# Nanobody recognition of a Kelch-like protein

A tyrosine projects from a helix of the target, Kelch-like protein 17 isoform X2 from Neoptera, in a site that combines hydrophobic side chains with an accessible strand edge. All structures and binding effects described here are computational estimates that have not been tested in the laboratory.

Target sequence: MFVHLNGQLCDVTLRCGMDTIHAHRVVLASTSPYFHAMFNDDMVEKGQTEIGFQDIDAMALRHLVDFSYTGEIMITEENVQVLLPASSLLQISSVREACCKFLMRQLHPSNCLGIRSFAGE

Starting nanobody: QVQLVESGGGLVQPGGSLRLSCAASGFTLSDYFNAWFRQAPGKEREGVSWLPSDGSPRTYVDSVKDRFTISRHNANNTVYLQMNMLKPEDTAIYYCAARDPSVTGIGVSSFRYWGQGTQVTVSS

Backbone model:
Amino acid sequence: MFVHLNGQLCDVTLRCGMDTIHAHRVVLASTSPYFHAMFNDDMVEKGQTEIGFQDIDAMALRHLVDFSYTGEIMITEENVQVLLPASSLLQISSVREACCKFLMRQLHPSNCLGIRSFAGE
Amino acid sequence: QVQLVESGGGLVQPGGSLRLSCAASGFTLSDYFNAWFRQAPGKEREGVSWLPSDGSPRTYVDSVKDRFTISRHNANNTVYLQMNMLKPEDTAIYYCAARDPSVTGIGVSSFRYWGQGTQVTVSS
């Protein structure tokens, strides 16, 4: 949230597809062991603050960055297919687990018994 | 002993392609965070592309976007850098490097194991 309002305090830029996301290394590292393993103070000193990604959906990355700031994410039928792999790759386990629960409710035999209505409407 | 050996460098015209190889011995590359670095004349060594131990997400410096691809073939313990649409500014010594998974960062100081380098020269 504040990263979208105040890009001047950002210390890392993520590039993915056509998207550019300005963020804070400490926020990303706090929610993602992947980013924690990627970032240290040396990269800022060496000007290595722009990182491109090849294997992750750009919309999913943006949603996960926003989640790192807000603690909130909307999982929908439209986005779960890209959020699940992205959250797994970035090791954001709370989102990955939520995506798994969302998908299981759609495919679990209990839905065949009429126990669960489809979410995402 | 741990060893990384680069090969595949050479002289190529602008727009050409090269594939660099880095064969490892004494350790398993897939247990490490792998990377390619380069050092142009008169410049500091800089990161080019990175490959985490589990193979994704791969990352790259913006200047090689859509032109360079890092990959690893675990059966032969080798990491590659496919370099397409080469430009004169890509001229450098290219180094293969490996970082212990317990260390953080993607800069030169984070990587403990290095190859000797292979020269890539792009000139008309």

Numbering is sequential along each chain and follows no antibody scheme. In the starting model, CDR2 residue P57 rests against that tyrosine, target Y34, while binder R58 and Y60 form backbone hydrogen bonds with the target strand at Q54 and G52. CDR3 lies along target H36, A37, M38 and M43. Each variant is made from, and compared with, the best design so far, called the baseline. Swaps always refer to the binder.

1. With P52S in CDR2 and I106L in CDR3, computed binding goes down sharply. In the baseline, P52 grazes target Y34, and I106 nestles against target M38, M43 and I51. Leucine branches differently from isoleucine and serine lacks proline's rigidity, but the variant has no reliable pose to show which matters.

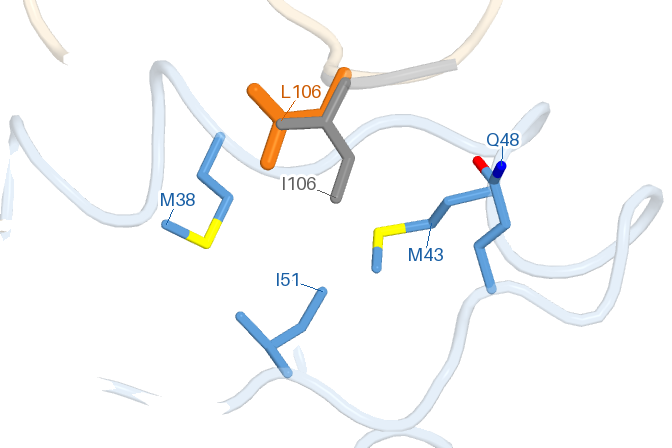
Swap I106L near target M38, M43, Q48 and I51, with the old side chain gray, the new one orange and target residues blue. The close-ups each come from a single predicted structure, whose polar contacts are dashed; the text counts only contacts that most of the models share.

2. The CDR3 swaps R99Y and S110L are expected to reduce affinity greatly. Baseline R99 hydrogen-bonds to the backbone of target A37, and S110 to target N40. Leucine has no hydroxyl and tyrosine lacks arginine's flexible reach, so lost polar contacts may explain why the complex becomes uncertain.

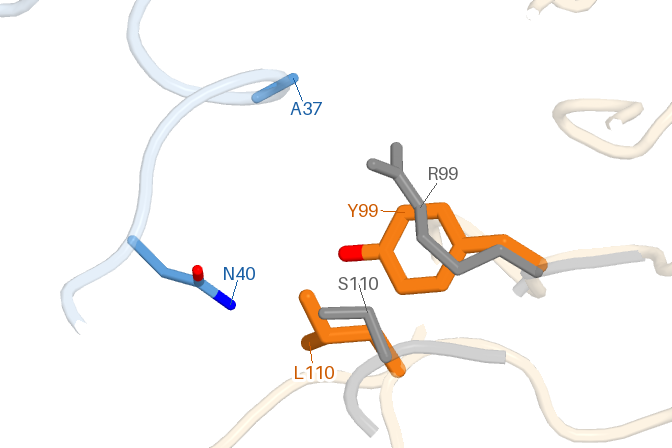
Swaps R99Y and S110L beside target A37 and N40.

3. When P52A is paired with V103G in CDR3, the modelled interface deteriorates severely. The original residues only brush target Y34 and A37, respectively, which hardly explains the loss of a dependable binding mode. Both swaps allow more backbone freedom and may loosen their loops.

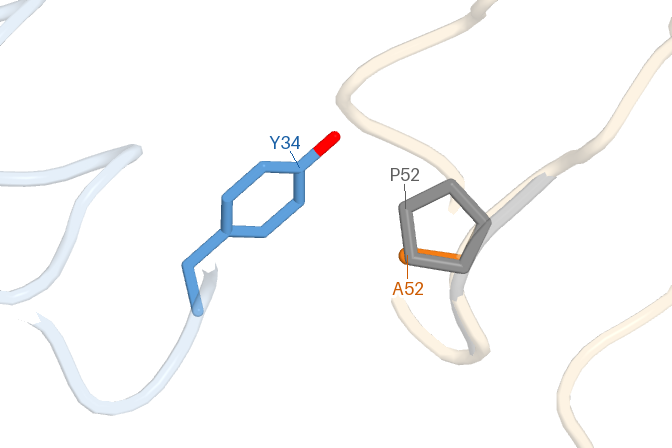
Swap P52A beside target Y34.

4. Combining P57R in CDR2 with G105V in CDR3 sends computed binding far down. Baseline P57 lies against target Y34 and L89, and G105 shares a backbone hydrogen bond with target A37. No convincing pose remains. Arginine may suit that hydrophobic patch poorly, or valine may obstruct the close approach that glycine permits.

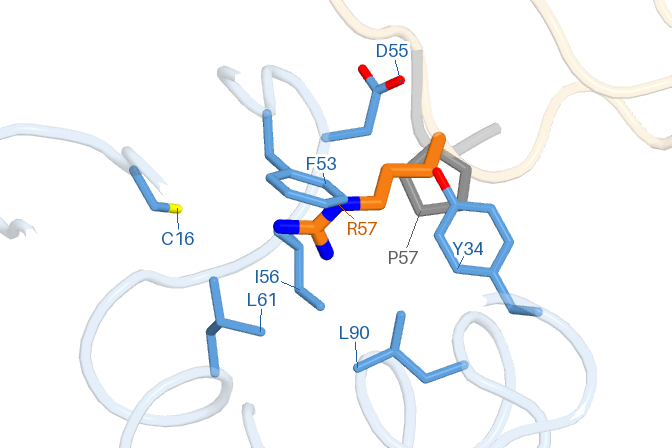
Swap P57R among target residues including Y34, F53, I56 and L90.

5. With D54G in CDR2, the modelled interface improves. Neither residue makes a lasting target contact, and binder R58 actually loses its packing against target D55, so the contacts do not explain the gain. Glycine might ease the loop's turn or relieve an unfavorable charge. D54G enters the baseline.

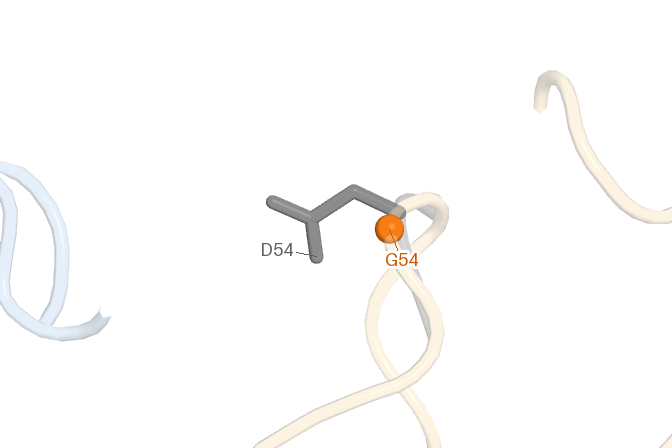
Swap D54G, with no target residue close enough to be drawn.

6. The CDR2 pair W50L and P57V is expected to reduce affinity substantially. W50 skims target Q48 and I51, while P57 now sits against target Y34, F53 and L89. The variant cannot be placed reliably although both replacements are hydrophobic, suggesting that shape or rigidity matters at one or both positions.

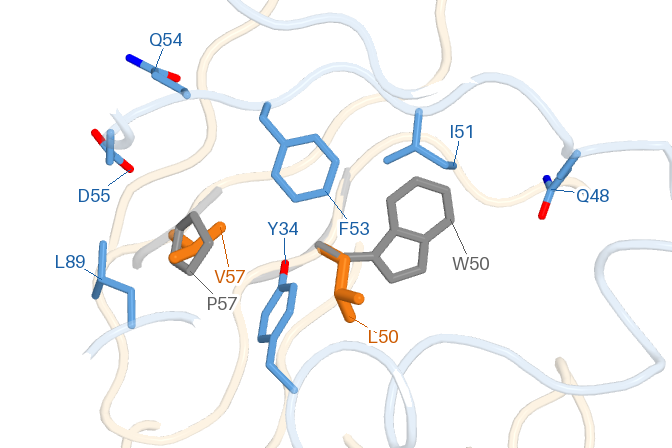
Swaps W50L and P57V near target Y34, Q48, I51, F53 and L89.

7. After W50Y and R58K, both in CDR2, computed binding goes down steeply. W50 has only marginal contacts, whereas R58 hydrogen-bonds through its backbone to target Q54 and D55 and forms a salt bridge with the latter. Retaining aromatic character and positive charge does not preserve a credible pose, perhaps because both replacements are smaller.

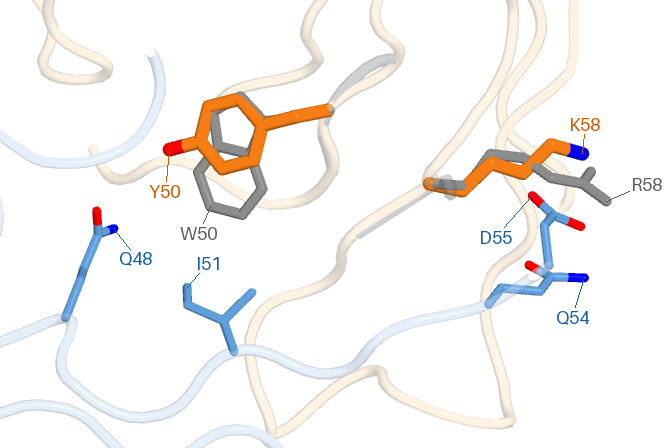
Swaps W50Y and R58K with target Q48, I51, Q54 and D55.

8. With G54D in CDR2 and F111Y in CDR3, the modelled interface deteriorates markedly. Neither baseline residue steadily touches the target, so contacts do not explain the uncertain pose. Restoring aspartate undoes an earlier gain, but the starting design accommodates it, so the added tyrosine hydroxyl may also contribute.

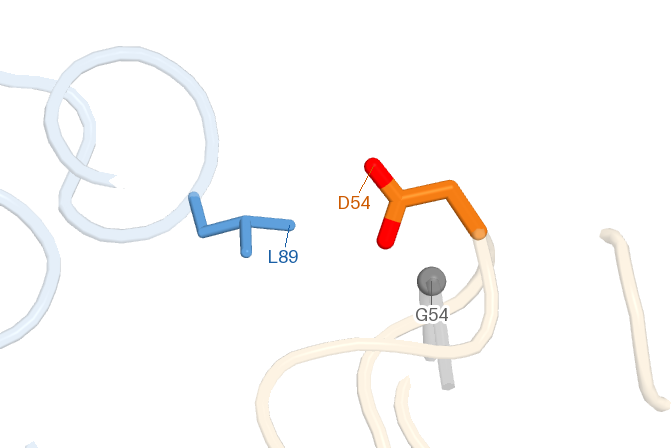
Swap G54D with target L89.

9. Introducing R99I and I106F into CDR3 is expected to reduce affinity strongly. Isoleucine cannot reproduce arginine's side-chain hydrogen bonding to the backbone of target A37, and phenylalanine may be too bulky where I106 meets target M38 and M43. Either could account for the lack of a well-defined complex.

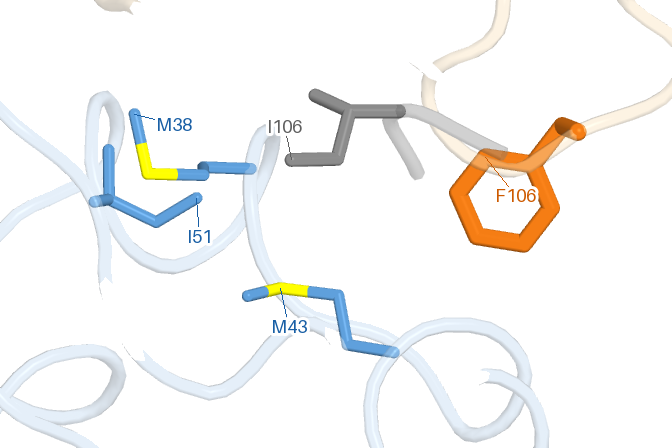
Swap I106F beside target M38, M43 and I51.

10. Under the CDR2 swaps S56G and T59W, computed binding goes down by a wide margin. Baseline S56 leans on target D55, and T59 fits against target I51 and F53. The variant finds no trustworthy placement. Tryptophan could crowd the strand pairing, although this pair does not isolate its effect.

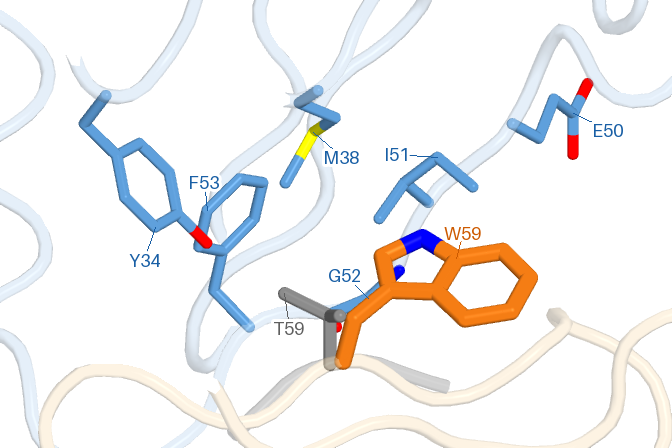
Swap T59W near target Y34, M38, I51 and F53.

11. With R58V in CDR2 and G105A in CDR3, the modelled interface deteriorates greatly. Valine cannot keep the salt bridge to target D55, and even alanine's methyl group might disturb the backbone hydrogen bond to target A37. The pose becomes uncertain, as in the earlier pairs that alter either position.

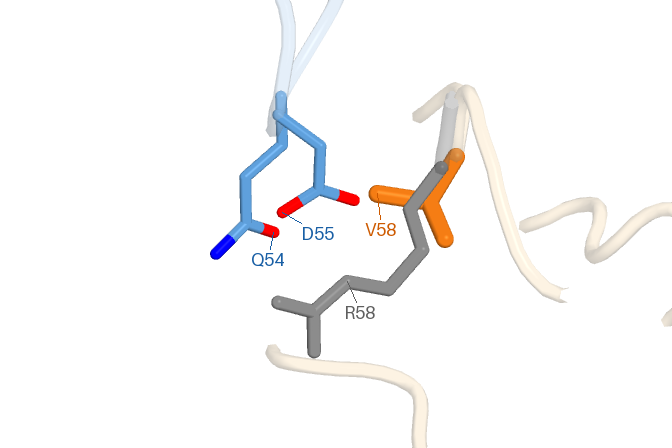
Swap R58V beside target Q54 and D55.

12. Repeating P52A and V103G, now alongside G54, is expected to reduce affinity. This time the complex stays defined: the light contacts with target Y34 and A37 persist, and binder P57 gains packing against target I56. These contacts do not explain the decline, though greater loop flexibility remains a plausible cost.

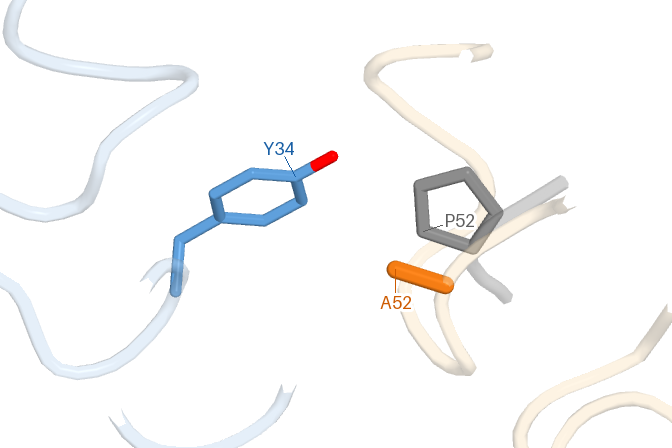
Swap P52A next to target Y34.

13. With T104F alone in CDR3, computed binding goes down heavily. Threonine lies against target H36 and A37 while its backbone hydrogen-bonds to target N40. Phenylalanine yields no dependable pose, suggesting that this stretch of helix accommodates a small, polar side chain better than a large ring.

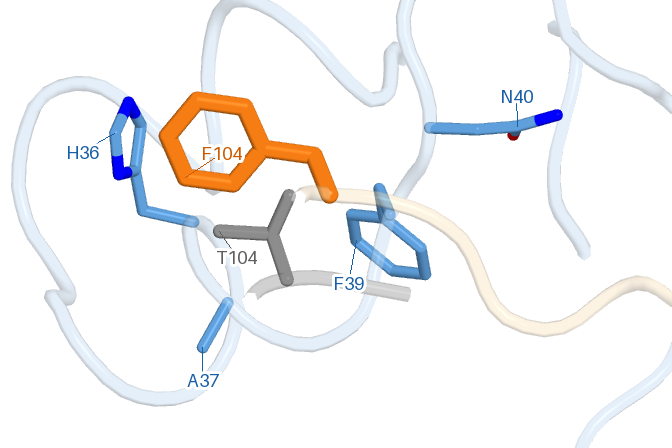
Swap T104F among target H36, A37, F39 and N40.

14. The single CDR2 swap T59E makes the modelled interface deteriorate drastically. Threonine's neighbors, target I51 and F53, are hydrophobic and offer nothing to offset a charge, and the variant has no settled placement. Together with the T59W pair, this suggests a preference for a compact, uncharged residue.

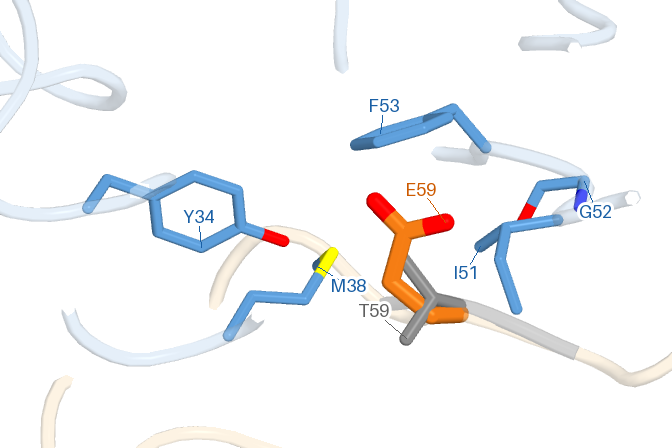
Swap T59E near target M38, I51, G52 and F53.

15. With S56G in CDR2 and S109D in CDR3, computed binding goes up. Position 56 trades packing against target D55 for glancing contacts with target Y34, D55 and L89, and position 109 loses its hydrogen bond to target D42. Meanwhile, binder P52 settles against target Y34. Glycine may let CDR2 seat more closely, but neither swap is isolated. Both join the baseline.

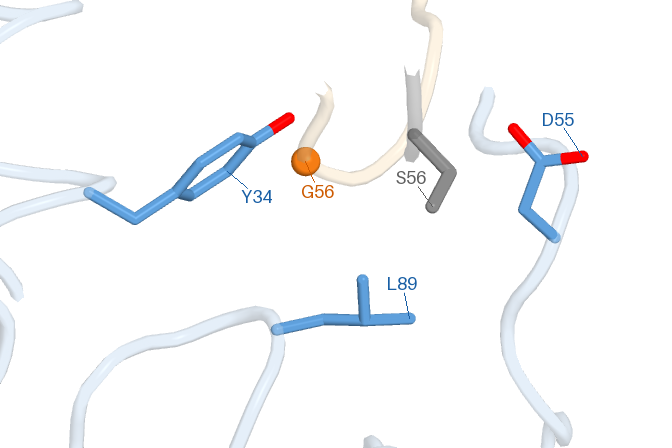
Swap S56G with target Y34, D55 and L89.

16. The CDR3 swaps V103K and D109S are expected to enhance affinity. Neither outgoing residue has a persistent target contact, and the incoming lysine and serine only graze target A37 and D42, respectively. Such light contacts explain little, although a more positive loop may suit the acidic target D42. Both swaps are carried forward.

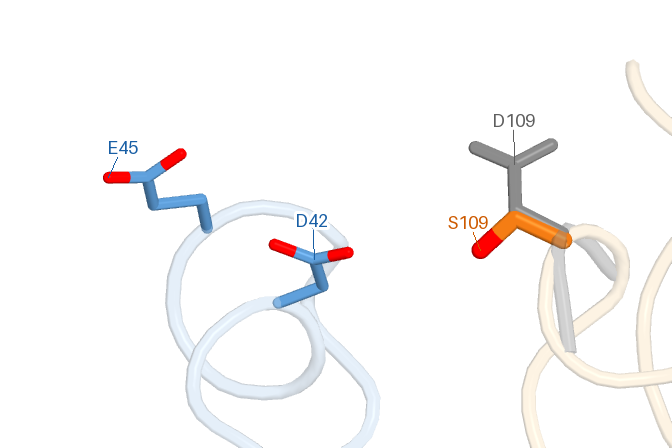
Swap D109S near target D42 and E45.

17. With R58W in CDR2 and T104Y in CDR3, the modelled interface deteriorates profoundly. Tryptophan removes the charge that pairs with target D55, and tyrosine puts a ring where threonine meets target H36 and A37. The absence of a reliable pose echoes T104F, though both swaps may contribute.

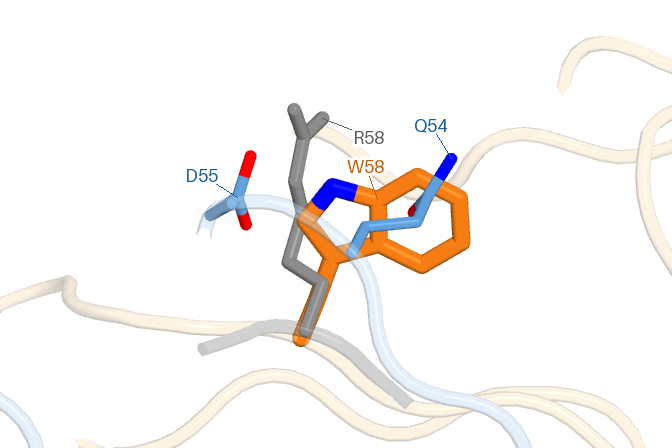
Swap R58W beside target Q54 and D55.

18. Pairing P52F in CDR2 with I106Y in CDR3 drives computed binding far down. Baseline P52 rests on target Y34, and I106 against target M38, M43 and I51. The variant cannot be positioned with confidence, possibly because an aromatic ring overfills one or both spaces.

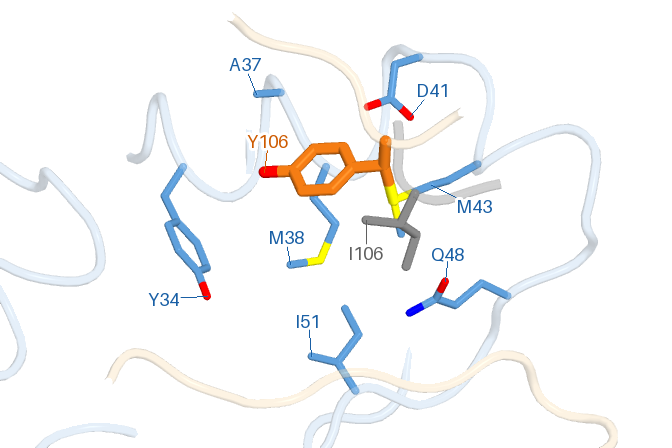
Swap I106Y among target residues including Y34, M38, M43 and I51.

The best design overall is variant 16, which differs from the start by D54G, S56G and V103K. Its predicted binding is far better than that of the starting nanobody, and its interface is modelled with confidence.

Final nanobody: QVQLVESGGGLVQPGGSLRLSCAASGFTLSDYFNAWFRQAPGKEREGVSWLPSGGGPRTYVDSVKDRFTISRHNANNTVYLQMNMLKPEDTAIYYCAARDPSKTGIGVSSFRYWGQGTQVTVSS

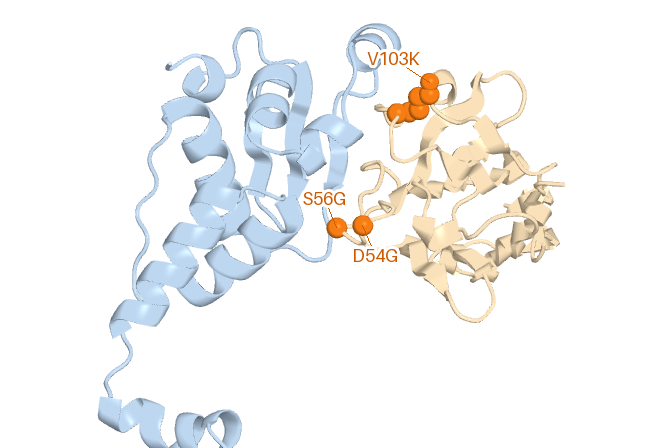
The whole final complex, with the target pale blue, the binder pale orange and side chains that differ from the start as orange spheres.

The predictions favor a binder that pairs with the target strand and fits compact side chains against the neighboring helices. Binder P52 and P57 meet target Y34, with P57 also reaching target I56, L89 and L90. Binder R58 and Y60 supply the backbone pairing, R58 adds a salt bridge to target D55, and small, neutral T59 lies between them. In CDR3, the preferred arrangement has T104 and G105 close to target A37, aliphatic I106 against target M38, M43 and I51, and hydrogen bonds from R99 and S110. Framework D62 and K65 engage target R15 and G17, although they, like Y60, are never varied.

The modelled gains come from the margins of this core, in variants with glycine at binder positions 54 and 56 and a more positive CDR3, and only D54G is tested alone. The predictions argue most directly against glutamate at binder position 59 and phenylalanine at 104. The paired swaps further caution against replacing the prolines or R58, enlarging G105, or reshaping I106.